The difficulty with this site is that it is greasy and charged at once. The target is the HTH-type transcriptional regulator FeoC domain-containing protein from a Thermoprotei archaeon, and the surface in question is mostly helical. Val2, Phe3, Ile6, Leu38, Leu41 and Leu86 offer hydrophobic surface, while Lys5, Lys82, Lys89, Arg90 and Glu34 bring charge, and Ser37, Ser44, His45 and Tyr47 add polar groups. A binder has to cover the greasy part without stranding polar groups. Plausible as they look, the structures and binding effects described here are all computed; none has been measured.

The target chain is: MVFNKILAILRMLNEEKTVDTYVISRKLRIPIEEVESLLGLLLSHGYIEQKEVAVSCHECPLRHSCPVAGRDTMRVYTITSKGKNLLEKRLRS

The binder is a nanobody, numbered sequentially along the chain rather than by an antibody scheme. The starting design, and so the first incumbent, is: QVQLVESGGGLVQPGGSLRLSCAASRSITNHNIVGWYRQAPGKERESVASHVVGFPPEYADSVKGRFTISRDNAKNTVYLQMNSLKPEDTAVYYCTTFNLALGEGSWGQGTQVTVSS

This is the structural model for those sequences.
């Protein structure tokens, strides 16, 4: 159910601090387009924040196979205090 | 705080139909998520139907094609149309709503549905 997917994303962000959409899609086995829609919903209501972080392929041990090679930044998401409060309330479904 | 009251449960024969209603004490227009859960004796509560605005409605595999969730914002009511009822549908049914903007949700006390000959 969609609400369970919302909670799973928030739980993942709470445990792993920052992740991108590809990691979320892979680990939770949710199609990438649905992850983007869910993140948009969470972002618009203040449960998560989006930021761009610098990518340094020069310093990366995997620079020859870096999945973000040729990009200056990558988009990542972090949970907000509102998102943590939702997890702590633990909606009883 | 929104209070939710379920109604429309009862005793029905296999193959019968019921429509559950979930009346809200105030407007639910801004509640992004509505849903129905059920709990049978000795079992864990399970999600039956849910709808998040902007997404298709979702149903448990056991009720797909038989149950339909809907809402009427003008009446502040959420519905569950249950068709082709089976004995395994016997449970207490709970309605829930959630307002993502406020981070607040509610659910009701439940209504008993019994499917038996």
């Amino acid at each position: 159910m969609v609400f369970n997917k919302i909670l799973a994303i928030l739980r993942m962000l709470n445990e792993e601090k920052t992740v991108d959409t590809y990691v979320i899609s892979r680990k939770l086995r949710i199609p990438i387009e649905e992850v983007e829609s869910l993140l948009g919903l969470l972002l618009s209501h203040g449960y998560i924040e989006q930021k761009e972080v610098a990518v340094s392929c020069h310093e990366c041990p995997l620079r020859h196979s870096c999945p973000v090679a040729g990009r200056d930044t990558m988009r990542v998401y972090t949970i907000t205090s509102k998102g943590k409060n939702l997890l702590e309330k633990r909606l009883r479904s | 705080q929104v209070q939710l009251v379920e109604s429309g449960g009862g005793l029905v024969q296999p193959g019968g139909s019921l429509r559950l209603s979930c009346a809200a004490s105030r407007s639910i227009t801004n509640h992004n998520i509505v849903g129905w859960y059920r709990q049978a004796p000795g079992k864990e509560r399970e999600s039956v139907a849910s709808h998040v605005v902007g997404f298709p409605p979702e149903y448990a595999d056991s009720v797909k094609g038989r149950f339909t969730i809907s809402r009427d914002n003008a009446k502040n009511t959420v519905y569950l149309q249950m068709n082709s009822l089976k004995p395994e549908d016997t449970a207490v049914y709970y309605c829930t709503t959630f307002n993502l903007a406020l981070g607040e949700g509610s659910w009701g006390q439940g209504t008993q549905v019994t499917v038996s000959s």

In its model, CDR1 places Ile33 on target Phe3, and framework Ser47 touches target Met1. From CDR2, Val52 and Phe55 cover Val2, with Phe55 also reaching Ser37 and Leu38, while Glu58 forms a salt bridge with Lys5. From CDR3, Phe98 rests on Leu86 and Leu100 sits among Leu41, His45 and Tyr47. The backbones of Leu100, Ala101 and Gly103 add hydrogen bonds to the target.

The opening variant carries two CDR2 mutations, p.Val52Thr and p.Glu58Ser. It is inferior by the score, so the incumbent stays. Val52 packs against target Val2; Glu58 pairs with Lys5, hydrogen-bonds to the backbone of Val2 and touches Met1, despite sitting near the like-charged Glu34. The model finds no reliable placement for the variant. Losing the negative charge opposite Lys5 is a likely cost, but the two mutations are not separated.

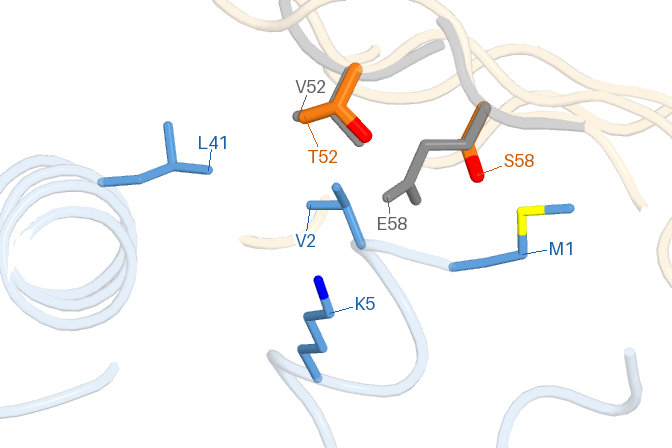
p.Val52Thr and p.Glu58Ser, with old side chains in gray, new ones in orange and target residues Met1, Val2, Lys5 and Leu41 in blue. In every panel, a dashed line is a polar contact in that particular model; a bond that most other predictions lack is treated as absent in the text.

Next comes p.Tyr59Phe, also in CDR2. The modelled interaction is essentially unchanged, and the incumbent is kept. Tyr59 only grazes target Met1, and Phe59 does the same. The hydroxyl probably contributes little at this edge of the interface.

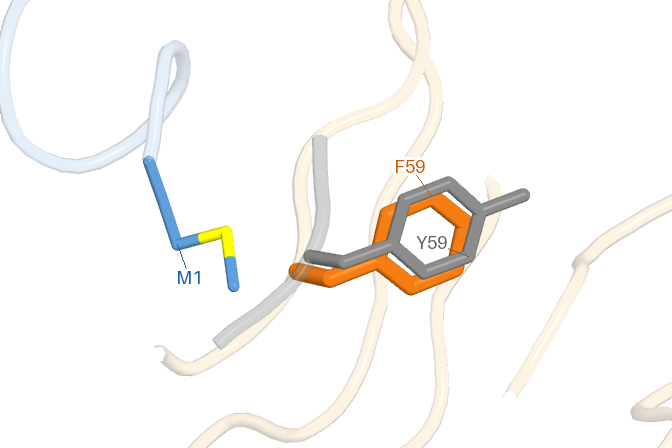
p.Tyr59Phe beside target residue Met1.

Another variant pairs p.Phe55Leu in CDR2 with p.Ala101Pro in CDR3. Computed binding goes down, and neither mutation is adopted. Phe55 lies over target Val2, Ser37 and Leu38, whereas Ala101 contributes a backbone hydrogen bond to Lys82. No dependable binding arrangement emerges for the pair. Proline's rigid backbone may disturb that hydrogen bond, but the loss of the aromatic ring at 55 could matter just as much.

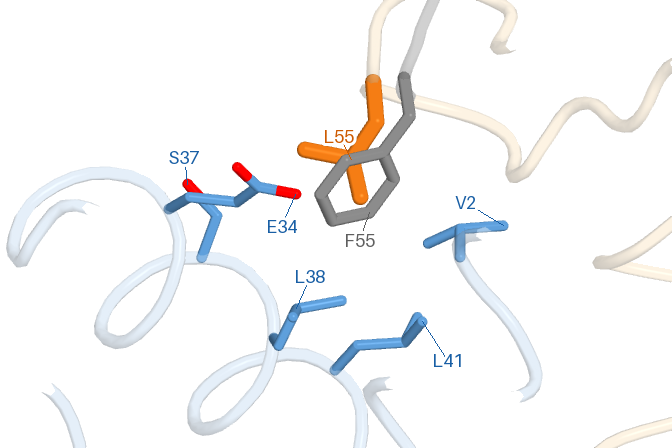
p.Phe55Leu, with target residues Val2, Glu34, Ser37, Leu38 and Leu41.

Position 59 is tested again with p.Tyr59Arg. This mutation is predicted to be tolerated, with no real change in binding, so the incumbent remains. Arg59 makes the same marginal contact with target Met1 as Tyr59 does. Exchanging an aromatic side chain for a charged one seems to matter little where there is so little contact.

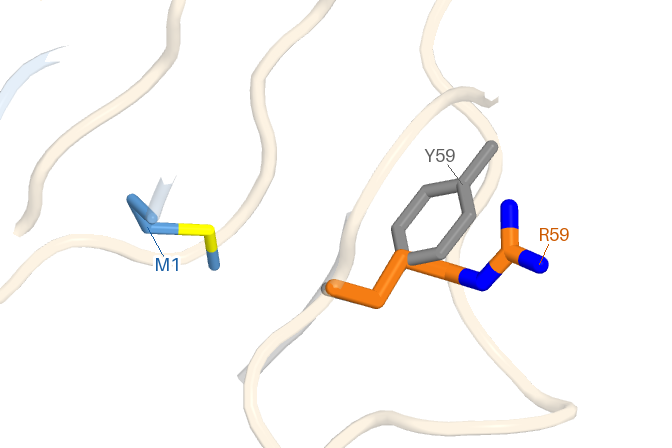
p.Tyr59Arg beside target residue Met1.

In the variant with p.Val52Phe, the modelled interaction gets much weaker, and the incumbent is retained. Val52 fits against target Val2, but with phenylalanine there the model no longer commits to a bound arrangement. The new side chain is just as hydrophobic in character, so its larger size is the likelier problem.

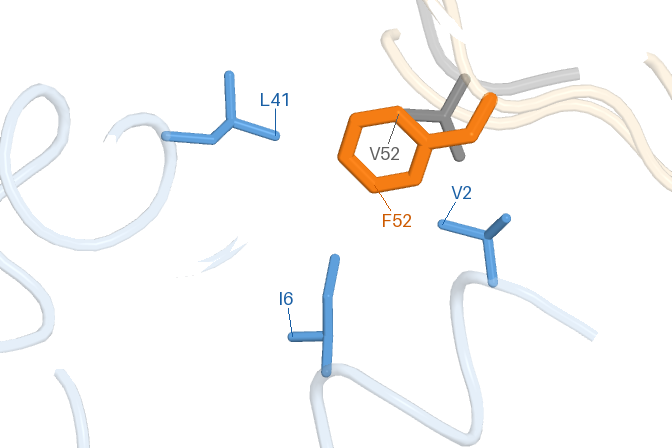
p.Val52Phe, with target residues Val2, Ile6 and Leu41.

The CDR3 mutation p.Asn99Val is predicted to impair binding severely, and it is not carried forward. Asn99 is only marginally in touch with target Tyr47, yet the variant has no trustworthy pose. The contacts do not explain so large a drop.

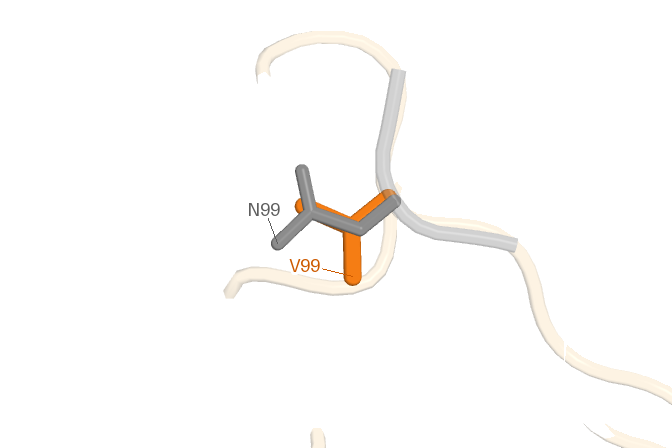
p.Asn99Val, with no target residue close enough to be drawn.

Two loops change together in the variant with p.Glu58Leu and p.Ala101Asn. It is far inferior by the score, leaving the incumbent in place. Glu58 provides the salt bridge to target Lys5 and the hydrogen bond to the backbone of Val2; Ala101 provides its backbone hydrogen bond to Lys82. The model cannot place the variant with any certainty. Leucine cannot replace glutamate's charge, which probably hurts, though the share due to Asn101 is unknown.

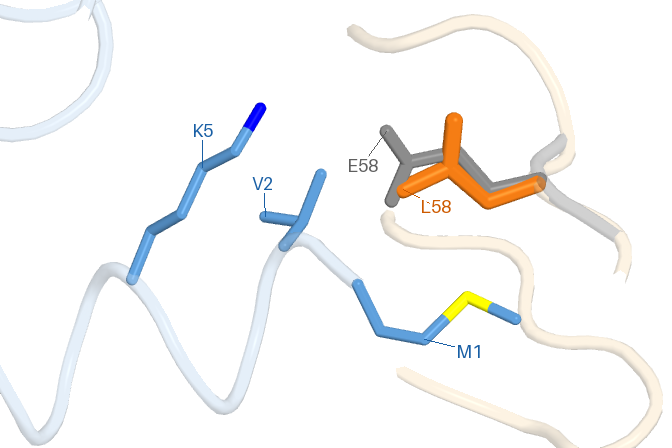
p.Glu58Leu, with target residues Met1, Val2 and Lys5.

Position 101 is then changed alone, by p.Ala101Gln. The mutation is predicted to be advantageous, and the variant becomes the new incumbent. The backbone hydrogen bond to target Lys82 is preserved, and the glutamine side chain adds one to His45. A longer, polar side chain plausibly finds a partner that alanine cannot reach.

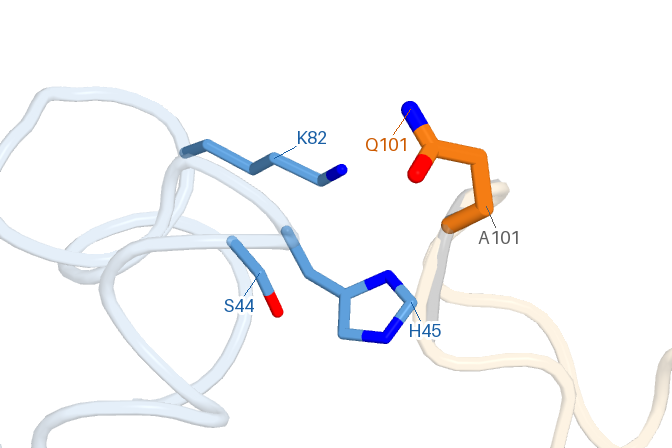
p.Ala101Gln, with target residues Ser44, His45 and Lys82.

With Gln101 in place, p.Leu100Asp is tried in CDR3. Computed binding goes down, and Leu100 is kept. Leu100 packs among target Leu41, His45 and Tyr47, with backbone hydrogen bonds to Tyr47 and Lys82. Asp100 instead hydrogen-bonds to Tyr47, lies against Tyr47 and Lys82, and makes a backbone hydrogen bond to Asn85, in a different overall pose. A charged side chain is probably a poor substitute beside Leu41, and the new polar contacts do not make up for it.

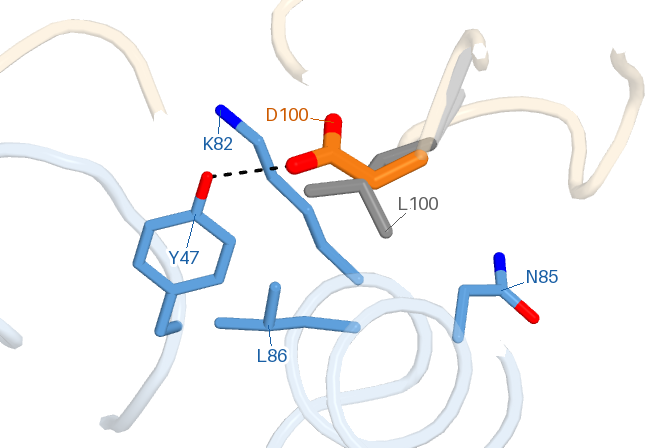
p.Leu100Asp, with target residues Tyr47, Lys82, Asn85 and Leu86.

At the same position, p.Leu100His is predicted to be strongly damaging, and the incumbent holds. The hydrophobic contact with Leu41, His45 and Tyr47 of the target is no longer reliably modelled. Histidine is more polar than leucine, which likely suits this partly greasy spot less well.

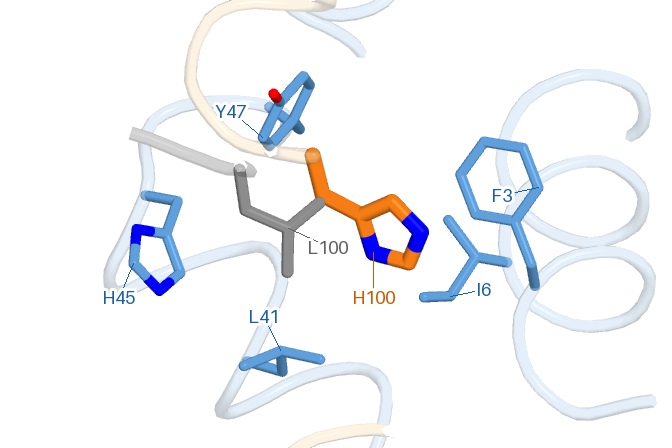
p.Leu100His, with target residues Phe3, Ile6, Leu41, His45 and Tyr47.

The next variant combines p.Asn32Leu in CDR1 with p.Leu100Ile in CDR3. The modelled interaction gets far weaker, and both mutations are dropped. Asn32 is at the margin, just reaching target His45, while Leu100 holds the contacts already described. No convincing pose results. Isoleucine is as greasy as leucine, so lost hydrophobicity at 100 is not the answer; its different shape or the change at 32 may be, and the contacts cannot say which.

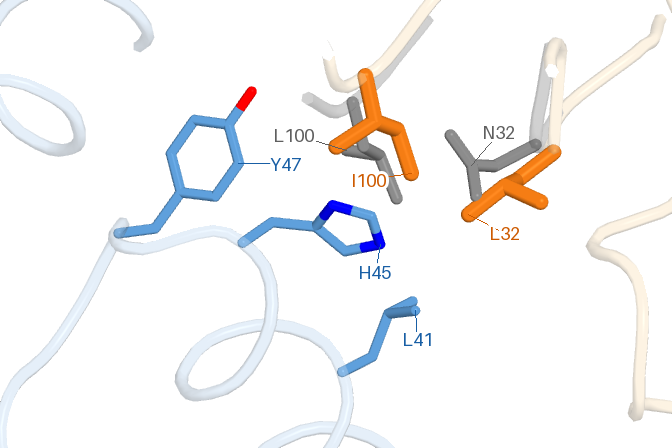
p.Asn32Leu and p.Leu100Ile, with target residues Leu41, His45 and Tyr47.

A further change at this position, p.Leu100Pro, is again predicted to impair binding badly. The incumbent keeps its leucine. Leu100 contributes through both its side chain and its backbone, the latter bonded to target Tyr47 and Lys82, and with proline the model loses a dependable arrangement. The rigid ring probably interferes with the backbone's part.

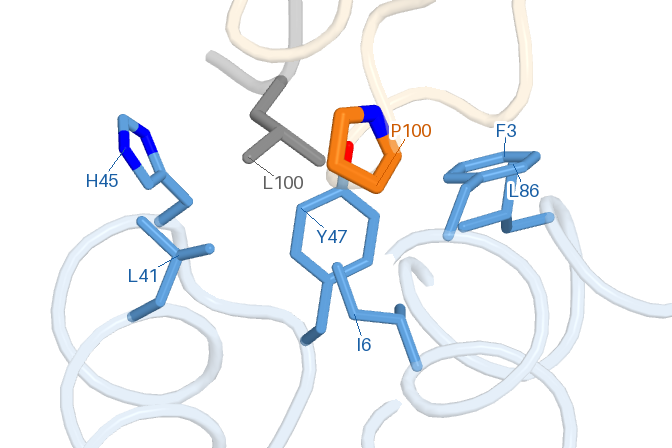
p.Leu100Pro, with target residues Phe3, Ile6, Leu41, His45, Tyr47 and Leu86.

Attention returns to CDR2 with p.Val52Leu and p.Tyr59Asn together. This variant is superior by the score and takes over as the incumbent. Leu52 still packs on target Val2 and now also meets Leu41; Asn59, like Tyr59, merely skirts Met1. The slightly longer aliphatic side chain may account for the gain, since it brings the new contact, but Asn59 is never tested apart from it.

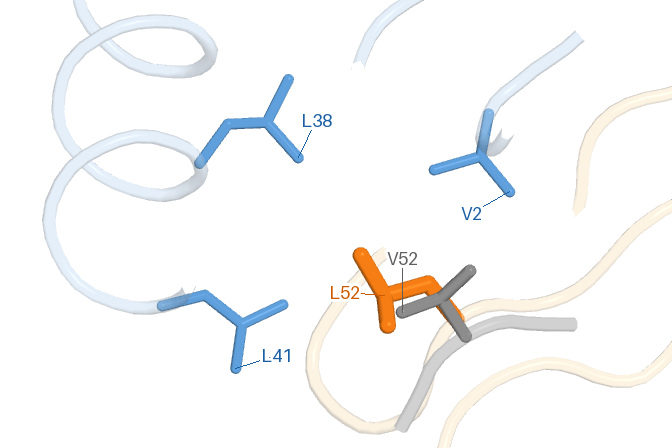
p.Val52Leu, with target residues Val2, Leu38 and Leu41.

Two aromatic residues are then shortened at once, by p.Phe55Leu in CDR2 and p.Phe98Leu in CDR3. The variant is inferior by the score, and both phenylalanines stay. In the incumbent, Phe55 covers target Ser37 and Leu38, while Phe98 lies on Phe3 and Leu86. Leu55 has no lasting contact with the target, whereas Leu98 keeps both of its neighbors. The smaller side chain at 55 probably falls short, although a contribution from 98 cannot be excluded.

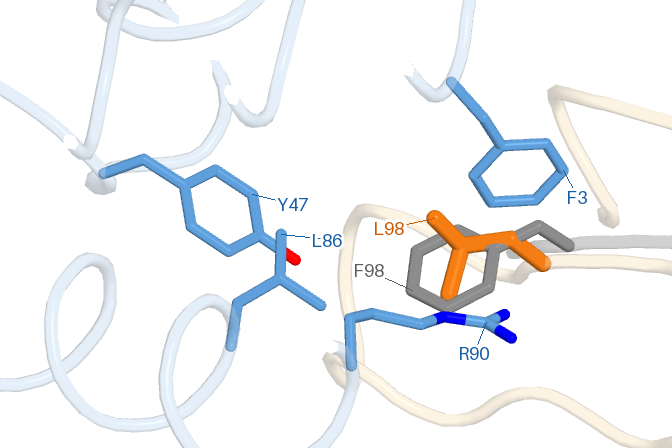
p.Phe98Leu, with target residues Phe3, Tyr47, Leu86 and Arg90.

At the start of CDR2, p.Ser50Asp is predicted to improve binding, and it joins the incumbent. Ser50 makes one hydrogen bond to the backbone of target Val2. Asp50 keeps that bond, adds another to the backbone of Phe3, and packs on Met1 and Val2. Elsewhere, Glu58 gains a hydrogen bond to the backbone of Met1. Aspartate's carboxylate probably serves the exposed backbone better than a single hydroxyl.

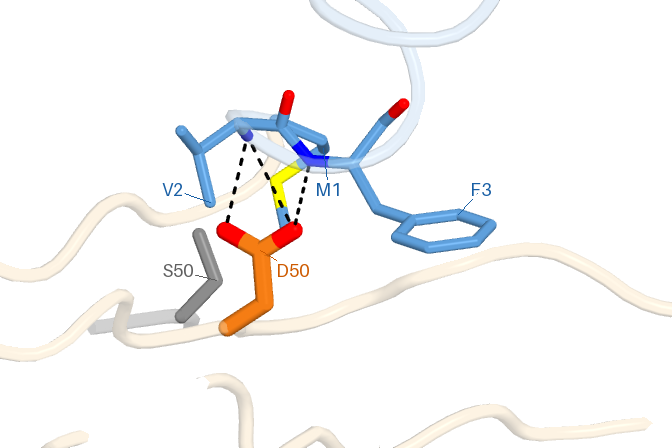
p.Ser50Asp, with target residues Met1, Val2 and Phe3.

In CDR3, p.Phe98Glu and p.Leu100Asn are introduced together. Computed binding goes down sharply, and neither is accepted. Glu98 leaves target Phe3 and Leu86 for Leu41, and Asn100 keeps no steady contact. The pose shifts, costing Ser47 its contact with Met1, Asp50 its bond to the Phe3 backbone, and Leu52 its contact with Leu41. Replacing two hydrophobic side chains with polar ones probably weakens the greasy core, but their effects are not separated.

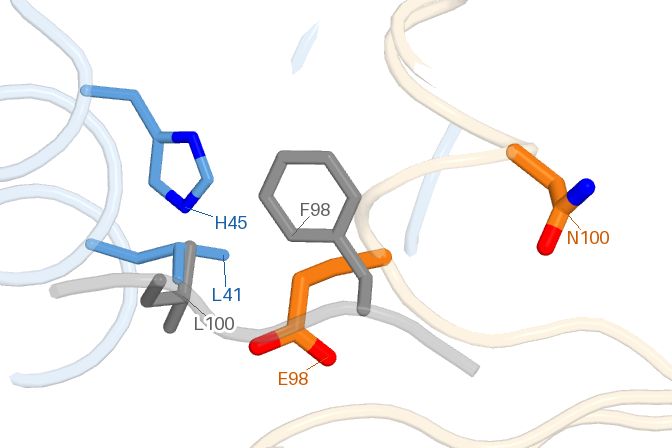
p.Phe98Glu and p.Leu100Asn, with target residues Leu41 and His45.

Asp50 is now replaced, through p.Asp50Thr. The mutation is predicted to be highly damaging, so Asp50 remains. The aspartate's contacts with target Met1, Val2 and Phe3 give way to an unresolved pose. Loss of the negative charge is a plausible part of the cause, but the contacts do not account for the full size of the fall.

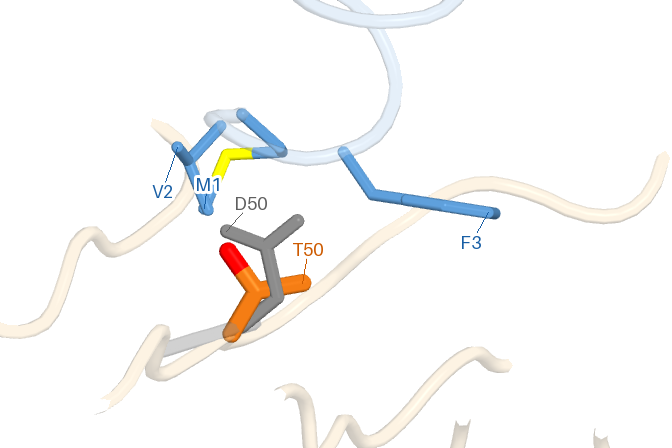
p.Asp50Thr, with target residues Met1, Val2 and Phe3.

Finally, p.Asp50Ser restores the original serine while p.Phe98Tyr adds a hydroxyl in CDR3. The modelled interaction gets much weaker, and the incumbent is unchanged. Asp50 bonds to the backbone of target Val2 and Phe3; Phe98 packs on Phe3 and Leu86. Neither set of contacts is reliably recovered. Ser50 served in an earlier incumbent, so Tyr98, more polar in a greasy spot, may well add to the harm.

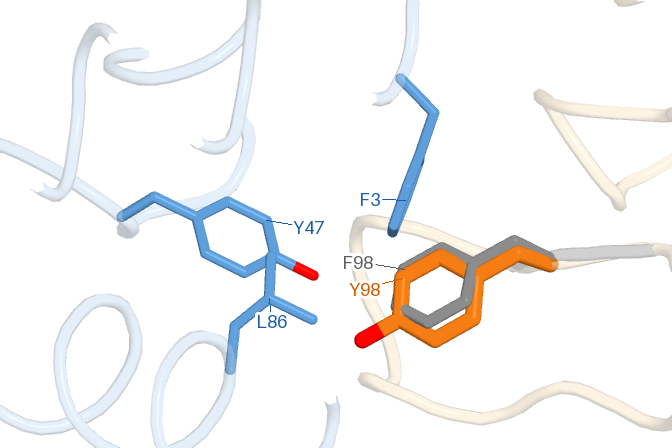
p.Phe98Tyr, with target residues Phe3, Tyr47 and Leu86.

The overall best is therefore the variant with p.Ser50Asp, p.Val52Leu, p.Tyr59Asn and p.Ala101Gln, predicted to bind far better than the starting design: QVQLVESGGGLVQPGGSLRLSCAASRSITNHNIVGWYRQAPGKERESVADHLVGFPPENADSVKGRFTISRDNAKNTVYLQMNSLKPEDTAVYYCTTFNLQLGEGSWGQGTQVTVSS

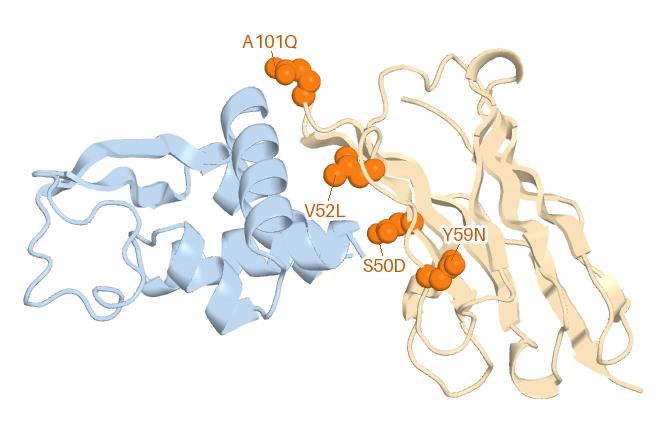
The whole final complex, with the target in pale blue, the binder in pale orange and the side chains that differ from the start as orange spheres.

What this target wants, as far as the predictions go, is a greasy center with well-placed polar contacts around it. Position 100 favors leucine, against Leu41, His45 and Tyr47: aspartate, histidine and proline all lose there, and isoleucine and asparagine fail in company with other mutations. Position 52 favors a mid-sized aliphatic side chain; phenylalanine is strongly disfavored, and leucine's advantage over valine arrives alongside Asn59. Phenylalanine is the safer choice at 55 and 98, though every alternative there is tested only in pairs.

Among the polar positions, aspartate at 50 suits the backbone of Val2 and Phe3 better than serine, and threonine is a poor replacement. Glutamine at 101 reaches His45 while the backbone holds Lys82; proline and asparagine appear only in losing pairs. Glutamate at 58 is worth keeping opposite Lys5, with the same caution about pairs. Position 59 is permissive, at least for phenylalanine and arginine, whereas Asn99 is best left alone even though its contacts do not show why. Above all, the predictions advise against putting polar side chains into the greasy center, or bulk where Val2 and Leu41 leave room only for a modest side chain.